The target was bacterial dihydrofolate reductase.

Target sequence: MRRNRPRISLIAAMADNRVIGQGNRLPWHLPADLRHFKALTVGKPIIMGRRTWESLPGLLPDRPHIVVTRNPAYRAEGCTVVHSVEEALAAAGDVPEVMIVGGADFYAEMLPHADRIYLTLVHAQLEGDAFFPEYDPAEWEQVEREDHAPDERNPCPYSFITLQRSAARA

Starting binder sequence: MSEEFYERLKAALFEDLLDIEVLDASDGVLKVEVFLAVGEAYWNMYVEVPVSPDDSVEEVAEKIREKVEEILSRR

All structures here were modelled, and the effects on binding are estimates that have not been tested at the bench.

## Step 1: Position 33

We begin on the binder's second strand, with glutamate 33 to lysine. The glutamate had lain against the target's Lys38 and formed a salt bridge with it.

Think of this edit as a large downgrade to predicted binding. The variant could not be placed on the target with any confidence, probably because an attraction had become a repulsion between two lysines. The starting design remained the template, the best design so far, on which the next edit was made.

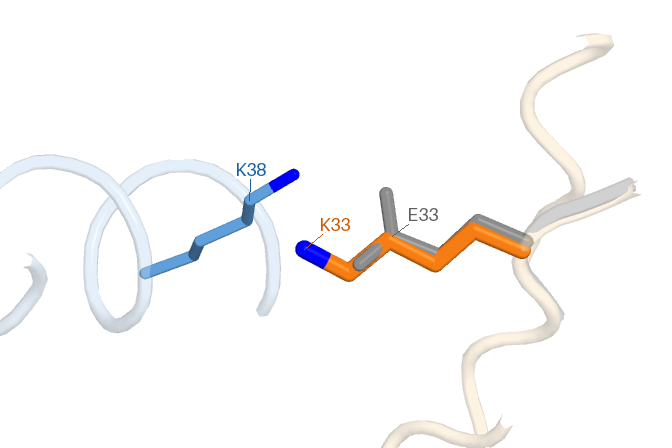
Glutamate 33 (gray) to lysine (orange), with the variant laid onto the earlier pose beside the target's Lys38 (blue). Each close-up shows one of several predicted models, with close polar atoms joined by dashes; the text follows the consensus of the predictions, so the two can differ.

## Step 2: Position 72

Next came leucine 72 to tyrosine, in the binder's second helix, where the leucine had rested on the target's Pro57.

Tyrosine versus the template was roughly a tie in predicted binding, so leucine stayed. The tyrosine found no lasting partner on the target, which suggests that the proline contact had contributed little.

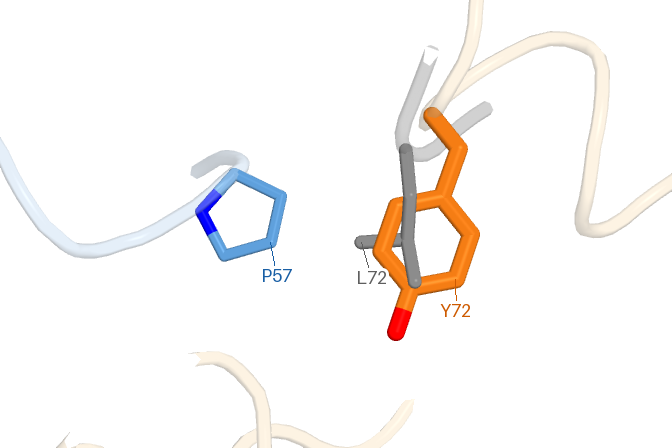
Leucine 72 to tyrosine, shown with the target's Pro57.

## Step 3: Position 75

The binder's terminal residue also leaned on the target's Pro57, and the edit here was arginine 75 to lysine.

Predicted affinity stayed about the same, and the template kept its arginine. The lysine only grazed the target's Glu54, while binder Leu18 lost touch with target Pro31. Apparently either positive side chain could serve at this end.

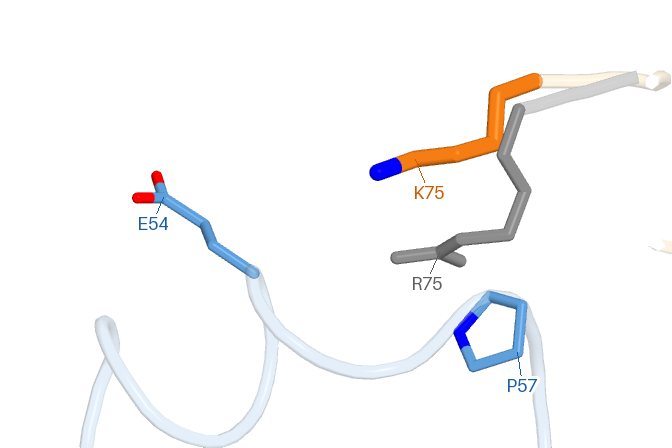
Arginine 75 to lysine, with the old binder laid onto the new pose near the target's Glu54 and Pro57.

## Step 4: Positions 43 and 72

This step paired tryptophan 43 to glutamine, on the third strand, with leucine 72 to alanine. Both old residues had touched the target's Pro57. The tryptophan had also covered Gly58 and Leu60 in that loop and hydrogen-bonded to the backbone of Gly58 and Leu59.

With both edits, the modelled association seemed to hold, and neither was adopted. Glutamine preserved those hydrogen bonds and most of the packing, while alanine merely brushed Pro57. New contacts elsewhere, including binder Ala41 against target Leu56, may have offset any loss.

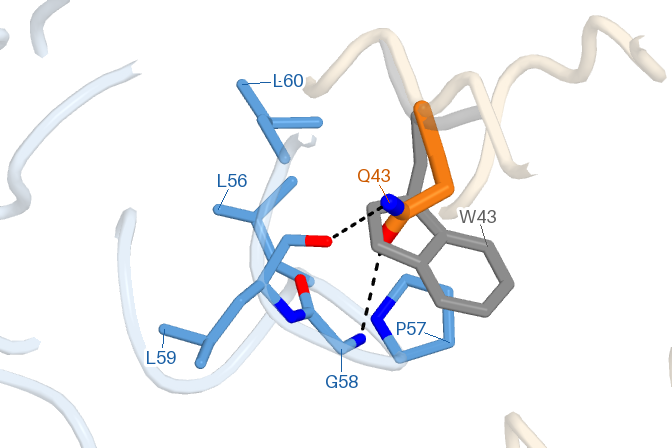
Tryptophan 43 to glutamine, beside the target loop from Leu56 to Leu60.

## Step 5: Position 10

In the binder's first helix, the edit was lysine 10 to glycine. The lysine had held its positive charge close to the target's Arg35.

Think of this one as an upgrade to predicted binding, and it became the template. Glycine itself scarcely reached the target's Arg153, so the likely benefit was relief from repulsion. The contacts around it shifted too: binder Leu17, Phe35 and Ala41 picked up target His29, Arg35 and Leu56, respectively, while binder Leu18 lost its packing.

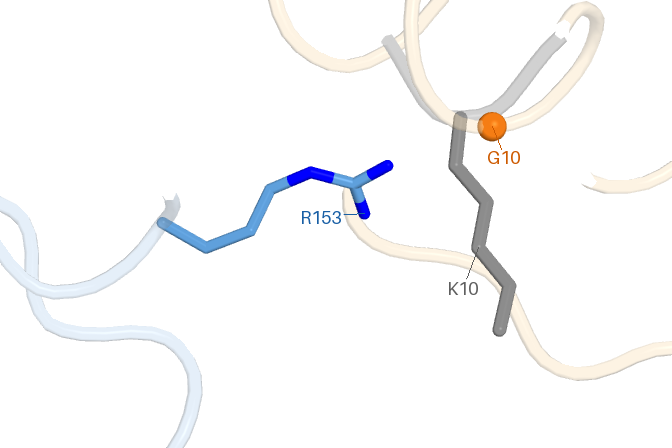
Lysine 10 to glycine, shown with the target's Arg153.

## Step 6: Position 40

Now to the loop between the binder's second and third strands, and glutamate 40 to phenylalanine. The glutamate had lain against the target's Asn24 and Arg25, with a backbone-to-backbone hydrogen bond to Asn24, but also near the like charge of target Asp129.

Phenylalanine versus the template gave a large predicted binding advantage to the template, which stood. No reliable bound arrangement emerged, leaving no contacts to interpret. Perhaps the rigid ring could not fit this site.

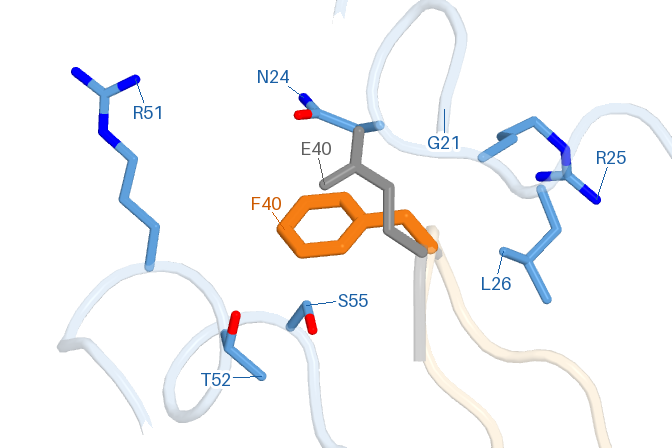
Glutamate 40 to phenylalanine, with target residues including Gly21, Asn24, Arg25 and Ser55.

## Step 7: Positions 20 and 35

Two strand edits came together, isoleucine 20 to lysine and phenylalanine 35 to leucine. The isoleucine's backbone had hydrogen-bonded to the target's Arg35, and the phenylalanine had spread across target Leu34, Arg35 and Lys38.

Predicted affinity for this variant went down, and both edits were dropped. Lysine kept the backbone bond, but leucine reached only Leu34. Reduced coverage of the target helix is a plausible cause, although the added positive charge near Arg35 could also have mattered.

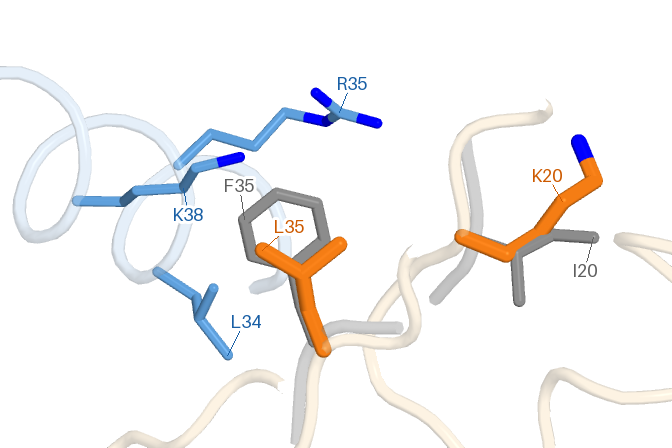
Phenylalanine 35 to leucine and isoleucine 20 to lysine, with the target's Leu34, Arg35 and Lys38.

## Step 8: Position 19

On the first strand came aspartate 19 to valine. The aspartate had touched the target's Pro31 and formed salt bridges with its Arg35 and Arg153.

With valine, the computed association seemed to hold, and the template was unchanged. The salt bridges disappeared, but valine nestled against target Pro31 and Leu34. Hydrophobic contact may have repaid the lost charge pairing.

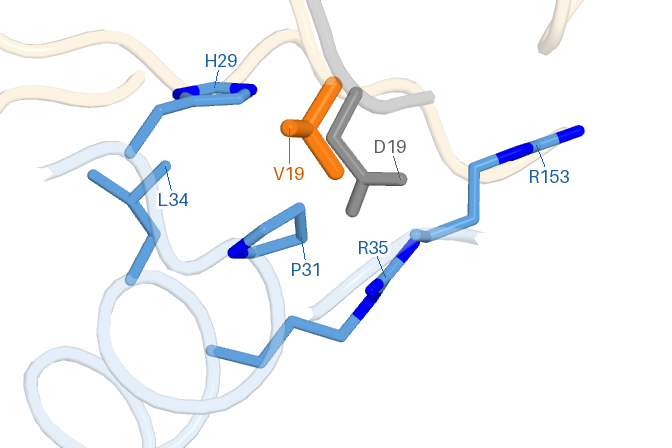
Aspartate 19 to valine, among the target's His29, Pro31, Leu34, Arg35 and Arg153.

## Step 9: Position 43

Back on the third strand, the edit was tryptophan 43 to tyrosine. In this template, the tryptophan sat against the target's Pro57 and Leu60 and hydrogen-bonded to the backbone of its Gly58.

Think of tyrosine as a major upgrade to predicted binding, and it was carried forward. It lay along Pro57, Gly58 and Leu60, with a hydrogen bond to the backbone of target Leu59. Glutamine had reached that backbone too, so the gain probably reflected how ring and hydroxyl fitted the loop together.

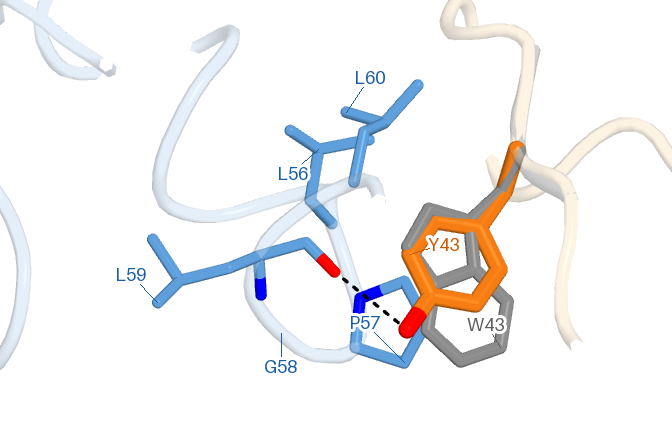
Tryptophan 43 to tyrosine, beside target residues Leu56 through Leu60.

## Step 10: Position 75

Then came arginine 75 to phenylalanine. By now the arginine rested on the target's Trp53, Leu56 and Pro57, hydrogen-bonding to the backbone of the first two.

Phenylalanine versus the template came out in the template's favor for predicted binding, so arginine stayed. The ring met target Pro57 and Gly58 but made no hydrogen bonds. Since lysine had been tolerated earlier, this end may prefer a positive side chain that can donate them.

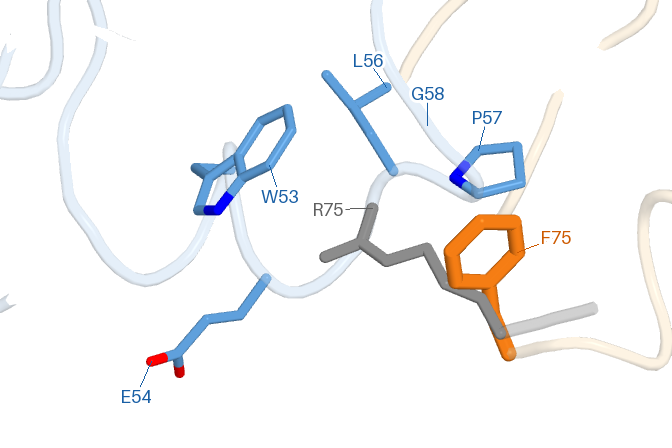
Arginine 75 to phenylalanine, with the target's Trp53, Glu54, Leu56, Pro57 and Gly58.

## Step 11: Positions 21 and 40

This step combined glutamate 21 to tryptophan with glutamate 40 to aspartate. On the binder's first strand, Glu21 had formed a salt bridge with target Arg35, while Glu40 had contacted target Gly21, Asn24 and Arg25.

Predicted affinity fell sharply, and the pair was discarded. Tryptophan lay on Arg35 without pairing its charge, and binder Ile20 lost its backbone bond to that arginine. Aspartate kept Asn24 and gained a hydrogen bond to target Ser55, but let go of Gly21 and Arg25. Either edit, or both, could have caused the fall.

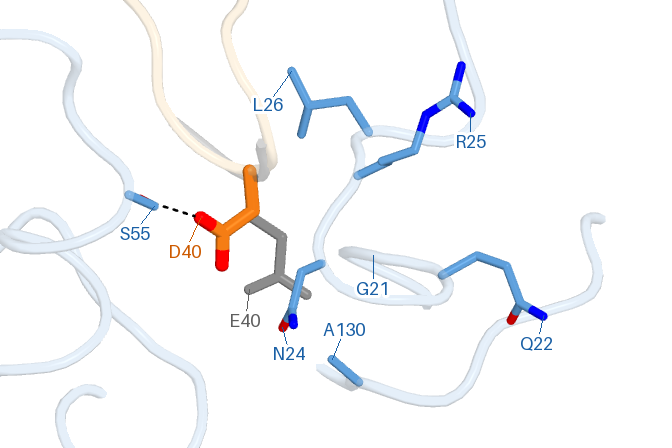
Glutamate 40 to aspartate, with target residues including Gly21, Asn24, Arg25 and Ser55.

## Step 12: Position 10

The first helix changed again with glycine 10 to tyrosine. The glycine had made only glancing contact with the target's Arg153.

With tyrosine, the modelled association seemed about unchanged, and glycine remained. The ring settled on Arg153, while binder Ala41 slipped off target Leu56. That two such different neutral residues performed alike supports the idea that lysine's charge had been the problem.

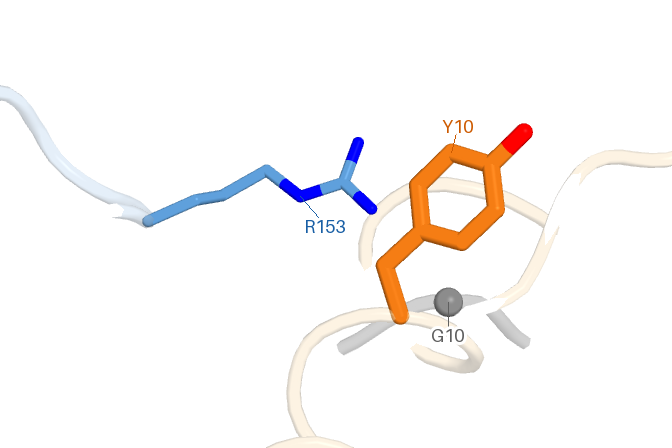
Glycine 10 to tyrosine, beside the target's Arg153.

## Step 13: Positions 39 and 40

Neighboring loop residues changed together, glycine 39 to tryptophan and glutamate 40 to serine. Their backbones had hydrogen-bonded to the backbones of the target's Leu26 and Asn24, respectively.

Think of the pair as a severe downgrade to predicted binding, and neither was kept. The variant had no dependable placement on the target. Tryptophan may have crowded or distorted a turn suited to glycine, but its effect cannot be separated from serine's.

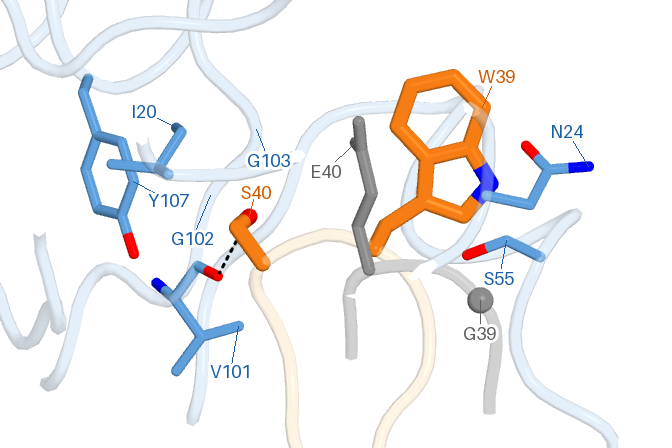
Glycine 39 to tryptophan and glutamate 40 to serine, with target residues including Ile20, Asn24, Ser55 and Tyr107.

## Step 14: Position 14

Next was phenylalanine 14 to asparagine, in the first helix. The ring had leaned against the target's His29 and Arg153.

Asparagine versus the template gave the predicted binding advantage to the variant, which took over as template. Asparagine stayed against Arg153 and formed a hydrogen bond with His29. A small amide may suit these polar neighbors better than a hydrophobic ring does.

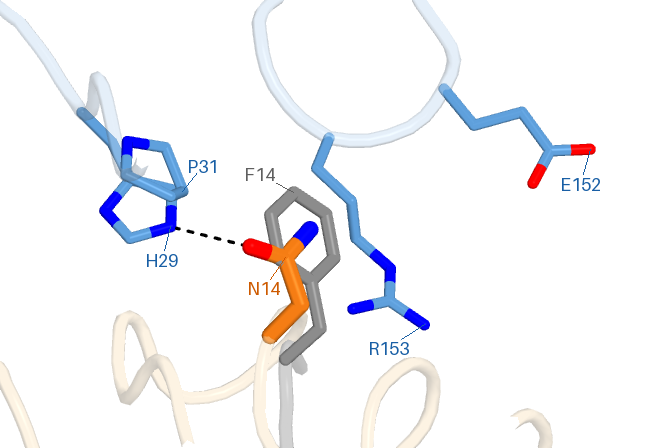
Phenylalanine 14 to asparagine, with the target's His29, Pro31, Glu152 and Arg153.

## Step 15: Positions 17 and 40

Two loop edits followed, leucine 17 to lysine and glutamate 40 to methionine. The leucine had touched the target's His29, and the glutamate still lay against target Gly21, Asn24 and Arg25, near Asp129.

Predicted affinity went up, and both edits entered the template. Lysine kept the His29 contact. Methionine retained the glutamate's packing and also reached target Ile20 and Ala130, although the backbone bond to Asn24 disappeared, as did a hydrogen bond from binder Tyr42 to target Trp28. A flexible, uncharged chain plausibly avoided repulsion and fitted where phenylalanine could not, but lysine may share the credit.

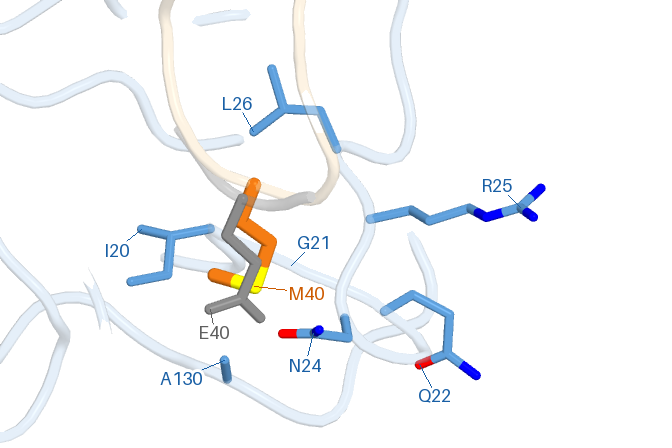
Glutamate 40 to methionine, with target residues including Ile20, Gly21, Asn24, Arg25 and Ala130.

## Step 16: Positions 43 and 74

Here the edits were tyrosine 43 to threonine and arginine 74 to isoleucine. The tyrosine had lined the target loop from Pro57 to Leu60, whereas the arginine, in the binder's tail, had only skimmed Pro57.

With these edits, the modelled association seemed to deteriorate, and the template stood. Threonine touched only Pro57, with no bond to the target's Leu59 backbone, and isoleucine made no consistent contact. Losing tyrosine's reach is the likelier explanation, though neither edit was tried alone.

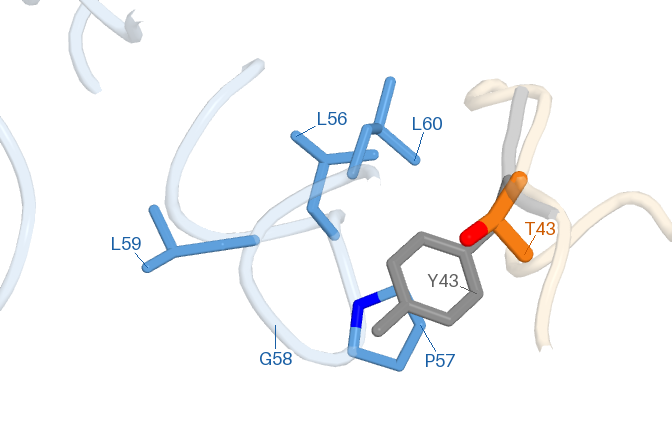
Tyrosine 43 to threonine, beside the target's Leu56 through Leu60.

## What the predictions favor

The best design overall came from step 15, and its predicted binding was far better than the starting design's. It carried lysine 10 to glycine, phenylalanine 14 to asparagine, leucine 17 to lysine, glutamate 40 to methionine and tryptophan 43 to tyrosine, and its interface was modelled with confidence.

Final binder sequence: MSEEFYERLGAALNEDKLDIEVLDASDGVLKVEVFLAVGMAYYNMYVEVPVSPDDSVEEVAEKIREKVEEILSRR

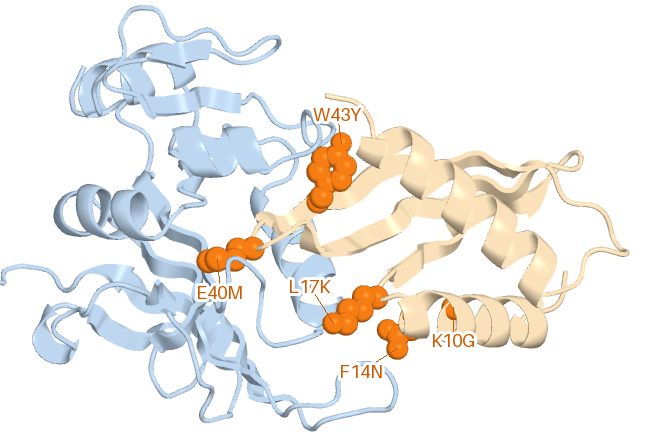
The whole final complex, with the target in pale blue, the binder in pale orange and side chains that differ from the start as orange spheres.

So what does this target want? Along its positively charged helix, the predictions favor acidic partners: binder Glu33 for target Lys38, and binder Glu21 and Asp19 for target Arg35, although valine also served at 19. They favor keeping the broad ring of binder Phe35 over that helix, a neutral residue at position 10, and a small hydrogen-bonding side chain at 14 for target His29.

At the binder's turn, they favor glycine at 39 and a flexible, uncharged chain at 40. On the following strand, tyrosine at 43 gave the clearest gain, combining packing with a hydrogen bond to the target's backbone. Binder Tyr42 and Asn44 hydrogen-bonded to target Asp33 and Arg63, respectively, but were never edited, so their importance is inferred from contacts alone.

The predictions argue against lysine at binder positions 10 and 33, bulky rings in the turn and phenylalanine at 75. Less certainly, because those edits came in pairs, they also discourage trimming positions 35 and 43 to side chains too short to span their patches of the target.